# A nanobody against a bacterial translation initiation factor

Target, a bacterial translation initiation factor: MSKSNIVFSTDPDFNNQNTNSIEQKNSSKQDLRVHLDRRKGGKIVTLIRGFNGSNKDLIELCSAMKRKFSIGGSVKEGTILLQGNIREKVIEFLKLSGHNAKPSGG

Starting nanobody, numbered sequentially along its chain: QVQLVQSGGGLVQAGGSLRLSCAASVRNFGSVLYGWYRQAPGKQRELVADIFGGFPPTYADSGKGRFTISRDNAKNTVYLQMNRLKPEDTAVYYCHALGLGGPIRRAWGQGTQVTVSS

Backbone model:
């Protein structure tokens, strides 16, 4: 008796489908990708991409990681950049926060 | 909806100890970043400590070595143990919760006065 989805399913709200979230994909949960990028001088940065939410929220997520890891970082154009090679810690943090997160890049 | 209810606090002499408690009514207690902040008269609110999952706690320099943040997942409660208190620790202490797993959600506790007398 799974109740929850009774009903709904998606009833087609033509004008509101994207705004009121009758959401079948339900997801506040993000599917994030974590890259390592090599910069000048051999520095490595860890990039987090794929965030689909407000810029305010992305900045808050970035700030939480900067504080927890005691590192620098910033947000630009939907991407979080964190100083250093910390991809594994970042993935662990994002999963604990409730997101999907995977390494990516070649 | 997240609610945070604080307890503990009060008046204590310098050198003494207090433990603050913050009970949270949330569904995913372990996936929330909890923190303690404080605000002394005339100053801005500042972080004291925070805790998230299995990551090491973060402490501000002002309480490092004297304050310990911890949590009890079975009781959905976060604690701040404050030892060797100084008059400079006098402030209103606030518990804070930050949910990072979707739209960011945050909540503050009601505040608890801590007064350290000489």
């Amino acid at each position: 008796m799974s109740k929850s989805n009774i009903v709904f399913s998606t009833d087609p709200d033509f004008n509101n489908q994207n705004t009121n979230s009758i959401e079948q994909k339900n997801s506040s949960k993000q599917d994030l990708r974590v890259h390592l990028d090599r910069r000048k001088g051999g520095k490595i940065v860890t990039l987090i991409r794929g965030f689909n939410g407000s810029n305010k929220d992305l900045i808050e997520l970035c700030s939480a990681m900067k504080r927890k890891f005691s590192i620098g970082g910033s947000v630009k154009e939907g991407t979080i950049l964190l100083q250093g090679n910390i991809r594994e810690k970042v993935i662990e943090f994002l999963k604990l926060s409730g997101h999907n997160a995977k390494p990516s890049g070649g | 909806q997240v609610q945070l209810v604080q307890s503990g606090g009060g008046l204590v002499q310098a050198g003494g100890s207090l433990r603050l408690s913050c009970a949270a009514s949330v569904r995913n207690f372990g996936s929330v970043l909890y923190g303690w902040y404080r605000q002394a008269p005339g100053k801005q609110r500042e972080l004291v400590a925070d805790i998230f999952g299995g990551f090491p706690p973060t402490y501000a320099d002002s309480g490092k070595g004297r304050f310990t943040i911890s949590r009890d997942n079975a009781k959905n409660t976060v604690y701040l143990q404050m030892n060797r208190l100084k008059p400079e620790d006098t402030a209103v202490y606030y518990c804070h919760a930050l949910g990072l797993g979707g739209p960011i959600r945050r909540a503050w506790g009601q505040g608890t006065q801590v007064t350290v007398s000489s």

All structures and binding effects here are computed, not measured.

## 1. Position 100

The first variant changes leucine 100 to isoleucine, and it is predicted to bind more loosely than the starting design, which remains the baseline. In CDR3, Leu100 rests against the target's Leu61, Ala64 and Phe93. Isoleucine keeps Phe93 and a hydrogen bond from its backbone to His99, but trades Leu61 and Ala64 for Ser97. The binder shifts, gaining contacts elsewhere while its Ser31 and Ile104 lose hydrogen bonds. Branching nearer the backbone probably fits this hydrophobic patch less well.

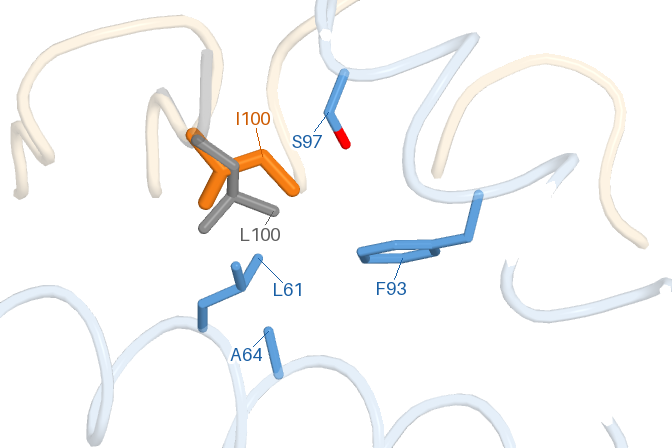
Leucine 100 to isoleucine near Leu61, Ala64, Phe93 and Ser97, with the old side chain gray, the new one orange and target residues blue. These views use one predicted model apiece and draw its polar contacts as dashes; the text goes by what most predictions agree on, which may be fewer bonds.

## 2. Position 55

The short version for phenylalanine 55 to leucine: likely worse binding. The CDR2 ring lies against the target's Lys68, Phe69, Glu92, Phe93 and Leu96. Leucine loses both phenylalanines, suggesting that it is too small to replace the aromatic packing.

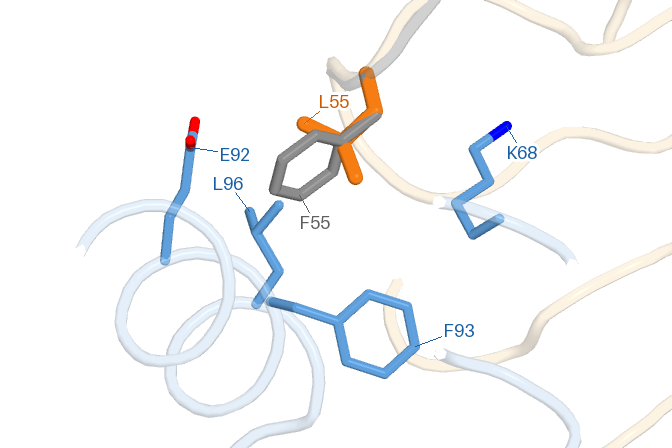
Phenylalanine 55 to leucine, overlaid near target Lys68, Glu92, Phe93 and Leu96.

## 3. Positions 52 and 57

Changing phenylalanine 52 to leucine and proline 57 to lysine, both in CDR2, sharply lowers predicted affinity. Phe52 covers the target's Phe93, Leu96 and Ser97, whereas leucine reaches only Phe93. Position 57 grazes target Lys68 either way, and the binder's Ile104 loses its hydrogen bond to target Asp57. The lost ring is a plausible cause, though neither change is tested alone.

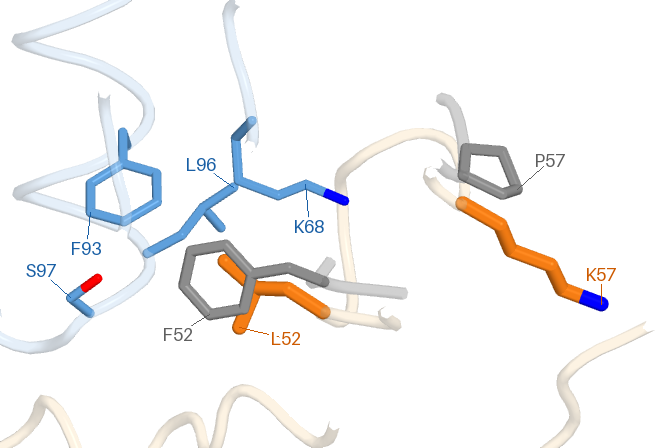
Phenylalanine 52 to leucine and proline 57 to lysine, near target Lys68, Phe93, Leu96 and Ser97.

## 4. Positions 30 and 101

With glycine 30 to aspartate and glycine 101 to serine, predicted binding holds about steady, and the baseline stays. Position 30, in CDR1, only brushes target Leu96 before and after. In CDR3, Gly101's backbone hydrogen bond to target Ser97 gives way to light contact with Ser97, Gly98 and His99, so that bond seems dispensable here.

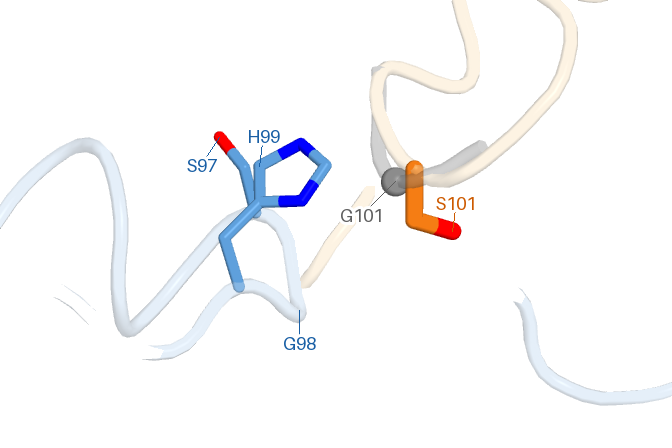
Glycine 101 to serine, overlaid near target Ser97, Gly98 and His99.

## 5. Position 104

Isoleucine 104 to valine is likely beneficial for binding, and it becomes the baseline. Both CDR3 residues sit against the target's Asp57 and Glu60 and hydrogen-bond to Asp57 through the backbone. The pose shifts, and the smaller side chain may settle more easily, but the contacts do not explain the gain.

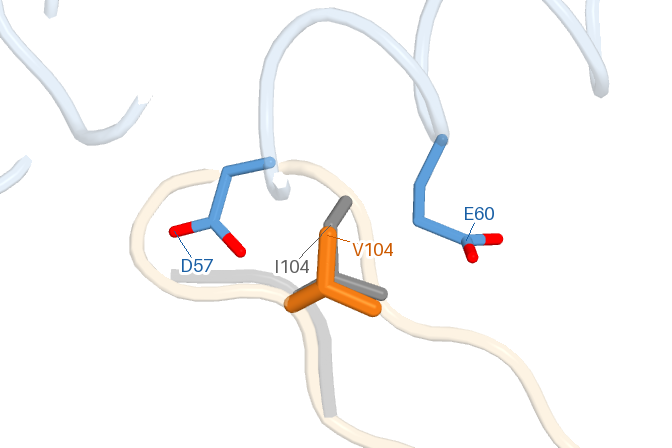
Isoleucine 104 to valine, overlaid near target Asp57 and Glu60.

## 6. Position 55

Next comes phenylalanine 55 to tyrosine, giving a binder predicted to be looser than the baseline. Tyrosine keeps target Phe69, Phe93 and Leu96 and donates a hydrogen bond to the Phe93 backbone, but loses its packing against Lys68 and Glu92. The binder's Asp50 also gains a backbone hydrogen bond to Lys68. Burying a polar hydroxyl may cost more than these bonds repay.

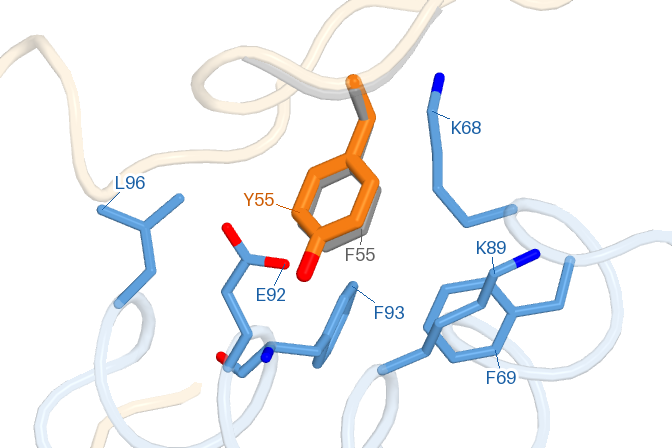
Phenylalanine 55 to tyrosine, overlaid near target Lys68, Phe69, Glu92, Phe93 and Leu96.

## 7. Positions 33, 57 and 103

For leucine 33 to isoleucine, proline 57 to lysine and proline 103 to serine, the verdict is likely better binding, and all three carry forward. In CDR1, position 33 moves from skimming target Ala64 and Arg67 to skimming Ala64 and Phe93. Lys57 still grazes target Lys68, and CDR3's Ser103 stays near target Asp57 but leaves Ser28. Removing prolines might let the loops relax, but such faint contacts cannot assign the credit.

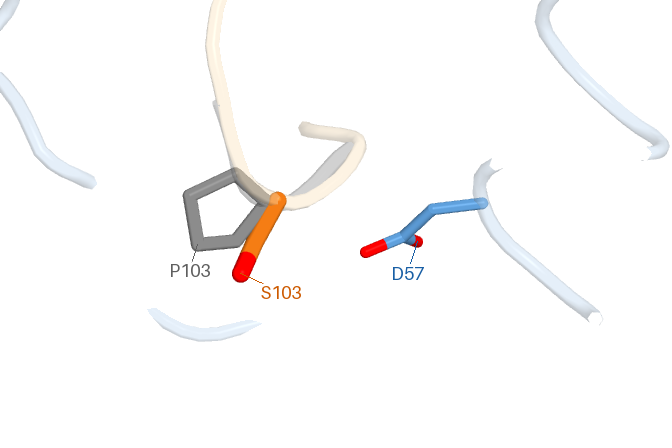
Proline 103 to serine, overlaid near target Asp57.

## 8. Positions 28, 98 and 102

Against the new baseline, asparagine 28 to isoleucine, leucine 98 to phenylalanine and glycine 102 to glutamine greatly reduce predicted affinity. No reliable complex emerges. Previously, CDR1's Asn28 has no stable contact, while in CDR3 Leu98 brushes target Glu60 and Arg67, and Gly102 brushes Asp57 and His99. Added bulk might distort that loop, but the cause is unresolved.

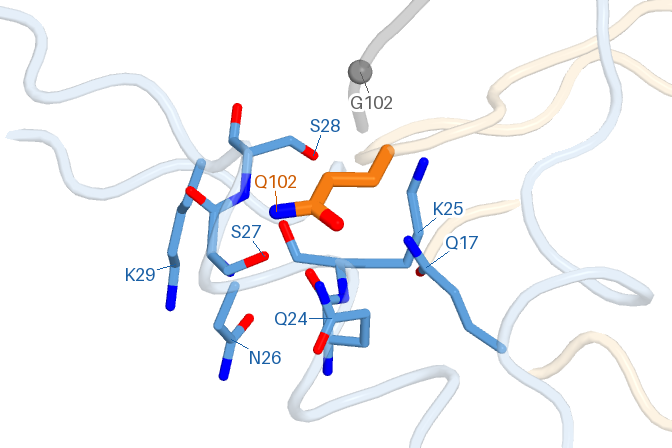
Glycine 102 to glutamine, laid onto the earlier pose near target Gln17 and Gln24 through Lys29.

## 9. Positions 52, 55 and 105

With phenylalanine 52 to leucine, phenylalanine 55 to serine and arginine 105 to tyrosine, predicted binding deteriorates severely. The model finds no convincing pose. CDR3's Arg105 lies against target Phe8 in the baseline, but the likelier problem is removing both CDR2 rings from the surface around target Phe93 and Leu96.

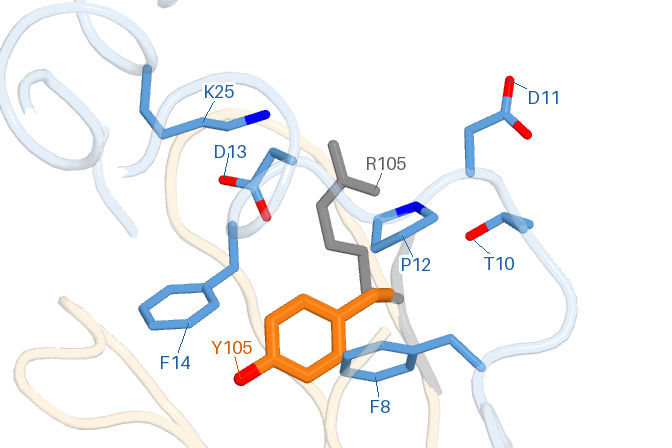
Arginine 105 to tyrosine, laid onto the earlier pose near target Phe8, Thr10 through Phe14, and Lys25.

## 10. Positions 27, 55 and 107

Arginine 27 to leucine, phenylalanine 55 to methionine and alanine 107 to serine are together likely very detrimental to binding. The binder's placement becomes uncertain. In the baseline, CDR1's Arg27 has no lasting contact and CDR3's Ala107 touches target Phe8. Flexible methionine may be a poor substitute for the flat ring at 55, though it is not tested alone.

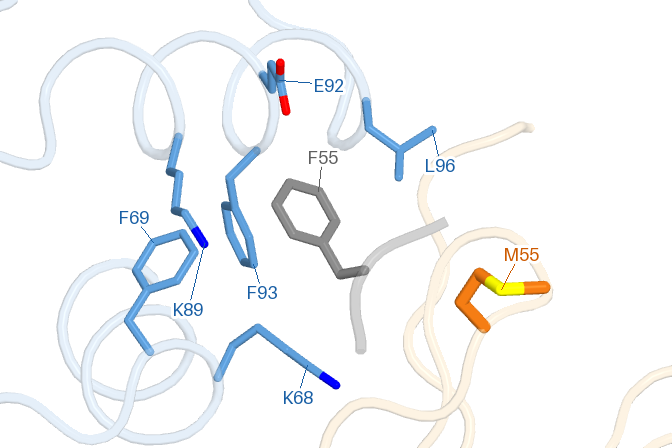
Phenylalanine 55 to methionine, laid onto the earlier pose near target Lys68, Phe69, Phe93 and Leu96.

## 11. Positions 55, 100 and 101

Combining phenylalanine 55 to tyrosine, leucine 100 to arginine and glycine 101 to tryptophan gives a far looser predicted binder. No dependable pose remains. Tyr55 is already unfavorable alone, arginine brings a charge to where Leu100 meets target Glu60, Leu61 and Phe93, and tryptophan may crowd the backbone pairing with Ser97. All could contribute.

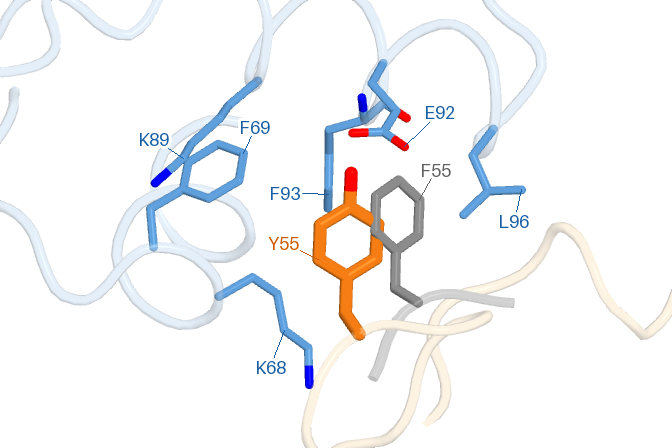
Phenylalanine 55 to tyrosine near target Lys68, Phe69, Glu92, Phe93 and Leu96.

## 12. Positions 101 and 104

In short, glycine 101 to leucine with valine 104 to isoleucine likely worsens binding. Leu101 gives up the backbone bond to target Ser97 and leans on Lys29, Gly98 and His99. Ile104 keeps valine's contacts, and the binder's Ser31 and Leu100 gain contacts with target Leu96 and Ala64, respectively. Undoing variant 5 may account for the decline, so Leu101's share is unclear.

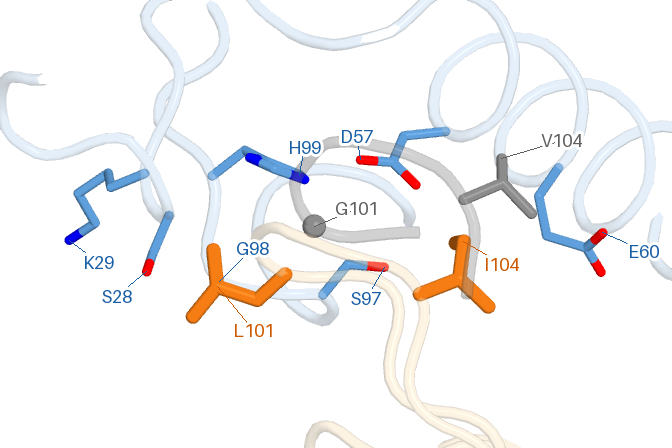
Glycine 101 to leucine and valine 104 to isoleucine, near target Lys29, Asp57, Glu60 and Ser97 through His99.

## 13. Position 34

Tyrosine 34 to phenylalanine keeps predicted affinity near baseline and is not adopted. Neither CDR1 residue makes steady contact with the target, so the hydroxyl apparently matters little. The binder shifts, and its Ser31 picks up a hydrogen bond to the target's Leu96 backbone.

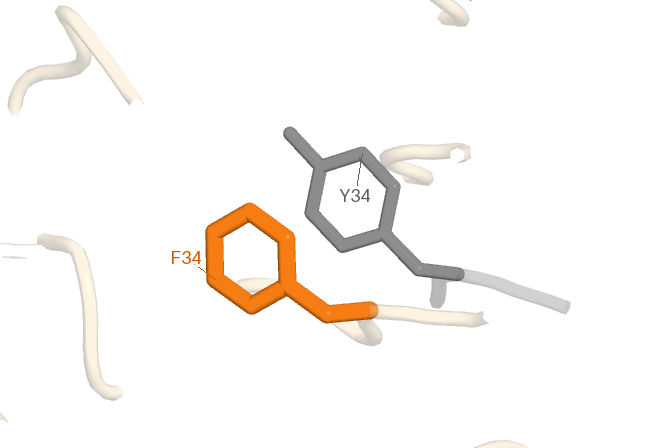
Tyrosine 34 to phenylalanine, with no target residue close enough to draw.

## 14. Positions 34 and 99

With tyrosine 34 to phenylalanine and glycine 99 to methionine, predicted binding improves, and both join the baseline. Neither position holds a steady target contact before or after. Phe34 alone is neutral and already brings the Ser31 bond seen here, which points to Met99, possibly aided by Phe34. It may stiffen CDR3, but the contacts offer no explanation.

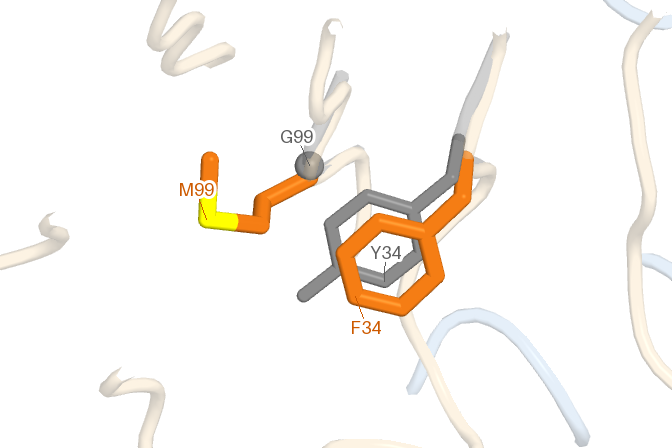
Glycine 99 to methionine and tyrosine 34 to phenylalanine, with no target residue close enough to draw.

## 15. Positions 50, 52 and 102

Aspartate 50 to phenylalanine, phenylalanine 52 to tryptophan and glycine 102 to arginine are likely to harm binding badly. The complex cannot be modelled with confidence. Phenylalanine cannot replace the salt bridges from CDR2's Asp50 to target Arg67 and Lys68. Tryptophan may also overfill the space by target Phe93, and arginine may crowd a spot that only skims Ser28, Asp57 and His99.

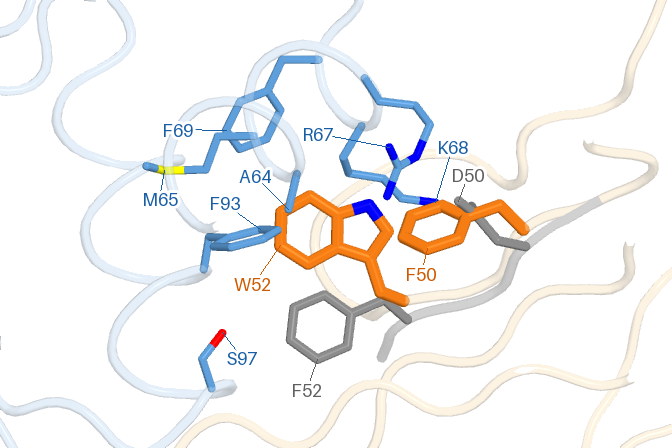
Phenylalanine 52 to tryptophan and aspartate 50 to phenylalanine, laid onto the earlier pose near target Ala64, Arg67, Lys68 and Phe93.

## 16. Positions 101 and 104

The variant with glycine 101 to tyrosine and valine 104 to glutamate is predicted to bind much more loosely than the baseline. Tyr101 rests on target Ser97 and Gly98 without the backbone bond. Glu104 loses hold of target Asp57 and Glu60, plausibly through repulsion between like charges. Extra packing by the binder's Leu100 and a salt bridge from its Arg105 to Asp57 do not compensate.

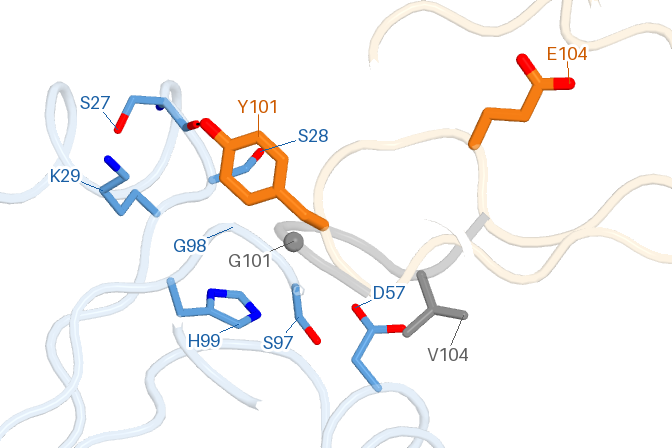
Glycine 101 to tyrosine and valine 104 to glutamate, near target Asp57, Ser97, Gly98 and His99.

## 17. Positions 50 and 55

The short version for aspartate 50 to tryptophan with phenylalanine 55 to asparagine: likely much worse binding. No trustworthy pose is found. The pair removes both the charge facing target Arg67 and Lys68 and the ring against Phe69 and Phe93, and either loss could be decisive.

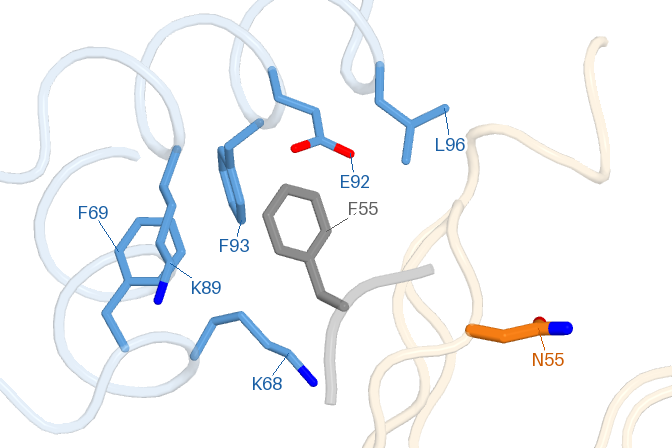
Phenylalanine 55 to asparagine, laid onto the earlier pose near target Lys68, Phe69, Phe93 and Leu96.

## What this target wants

The best design is variant 14, which carries Ile33, Phe34, Lys57, Met99, Ser103 and Val104. It has a confidently modelled interface and is predicted to bind far better than the start.

Final sequence: QVQLVQSGGGLVQAGGSLRLSCAASVRNFGSVIFGWYRQAPGKQRELVADIFGGFPKTYADSGKGRFTISRDNAKNTVYLQMNRLKPEDTAVYYCHALMLGGSVRRAWGQGTQVTVSS

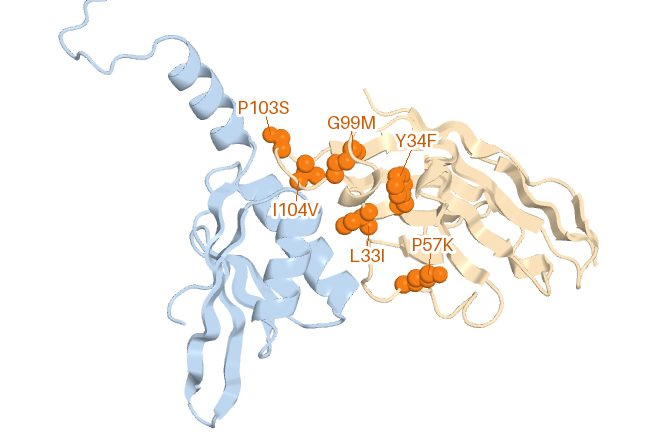
The final complex, with the target pale blue, the binder pale orange and the changed side chains as orange spheres.

The predictions favor a hydrophobic center built around the target's Phe93: phenylalanine at binder positions 52 and 55 and leucine at 100, with Ile33 alongside. Shape matters, since even Leu55, Tyr55 and Ile100 lower predicted affinity.

Around that center, they favor keeping complementary charges, with binder Asp50 facing target Arg67 and Lys68, and binder Arg106 facing Glu60. Asp50 is only ever replaced in combinations, and Arg106 is never varied. Hydrogen bonds complete the site, from binder Ser31 to target Leu96, Pro56 and Thr58 to Lys68, Leu100 to His99, Gly101 to Ser97, and Val104 to Asp57.

The modelled gains come from valine at 104 and from changes at or beyond the edge of the interface. The predictions argue against replacing the CDR2 phenylalanines and, less directly, against removing the charge at 50, adding bulk at 101 or 102, or placing an acid at 104.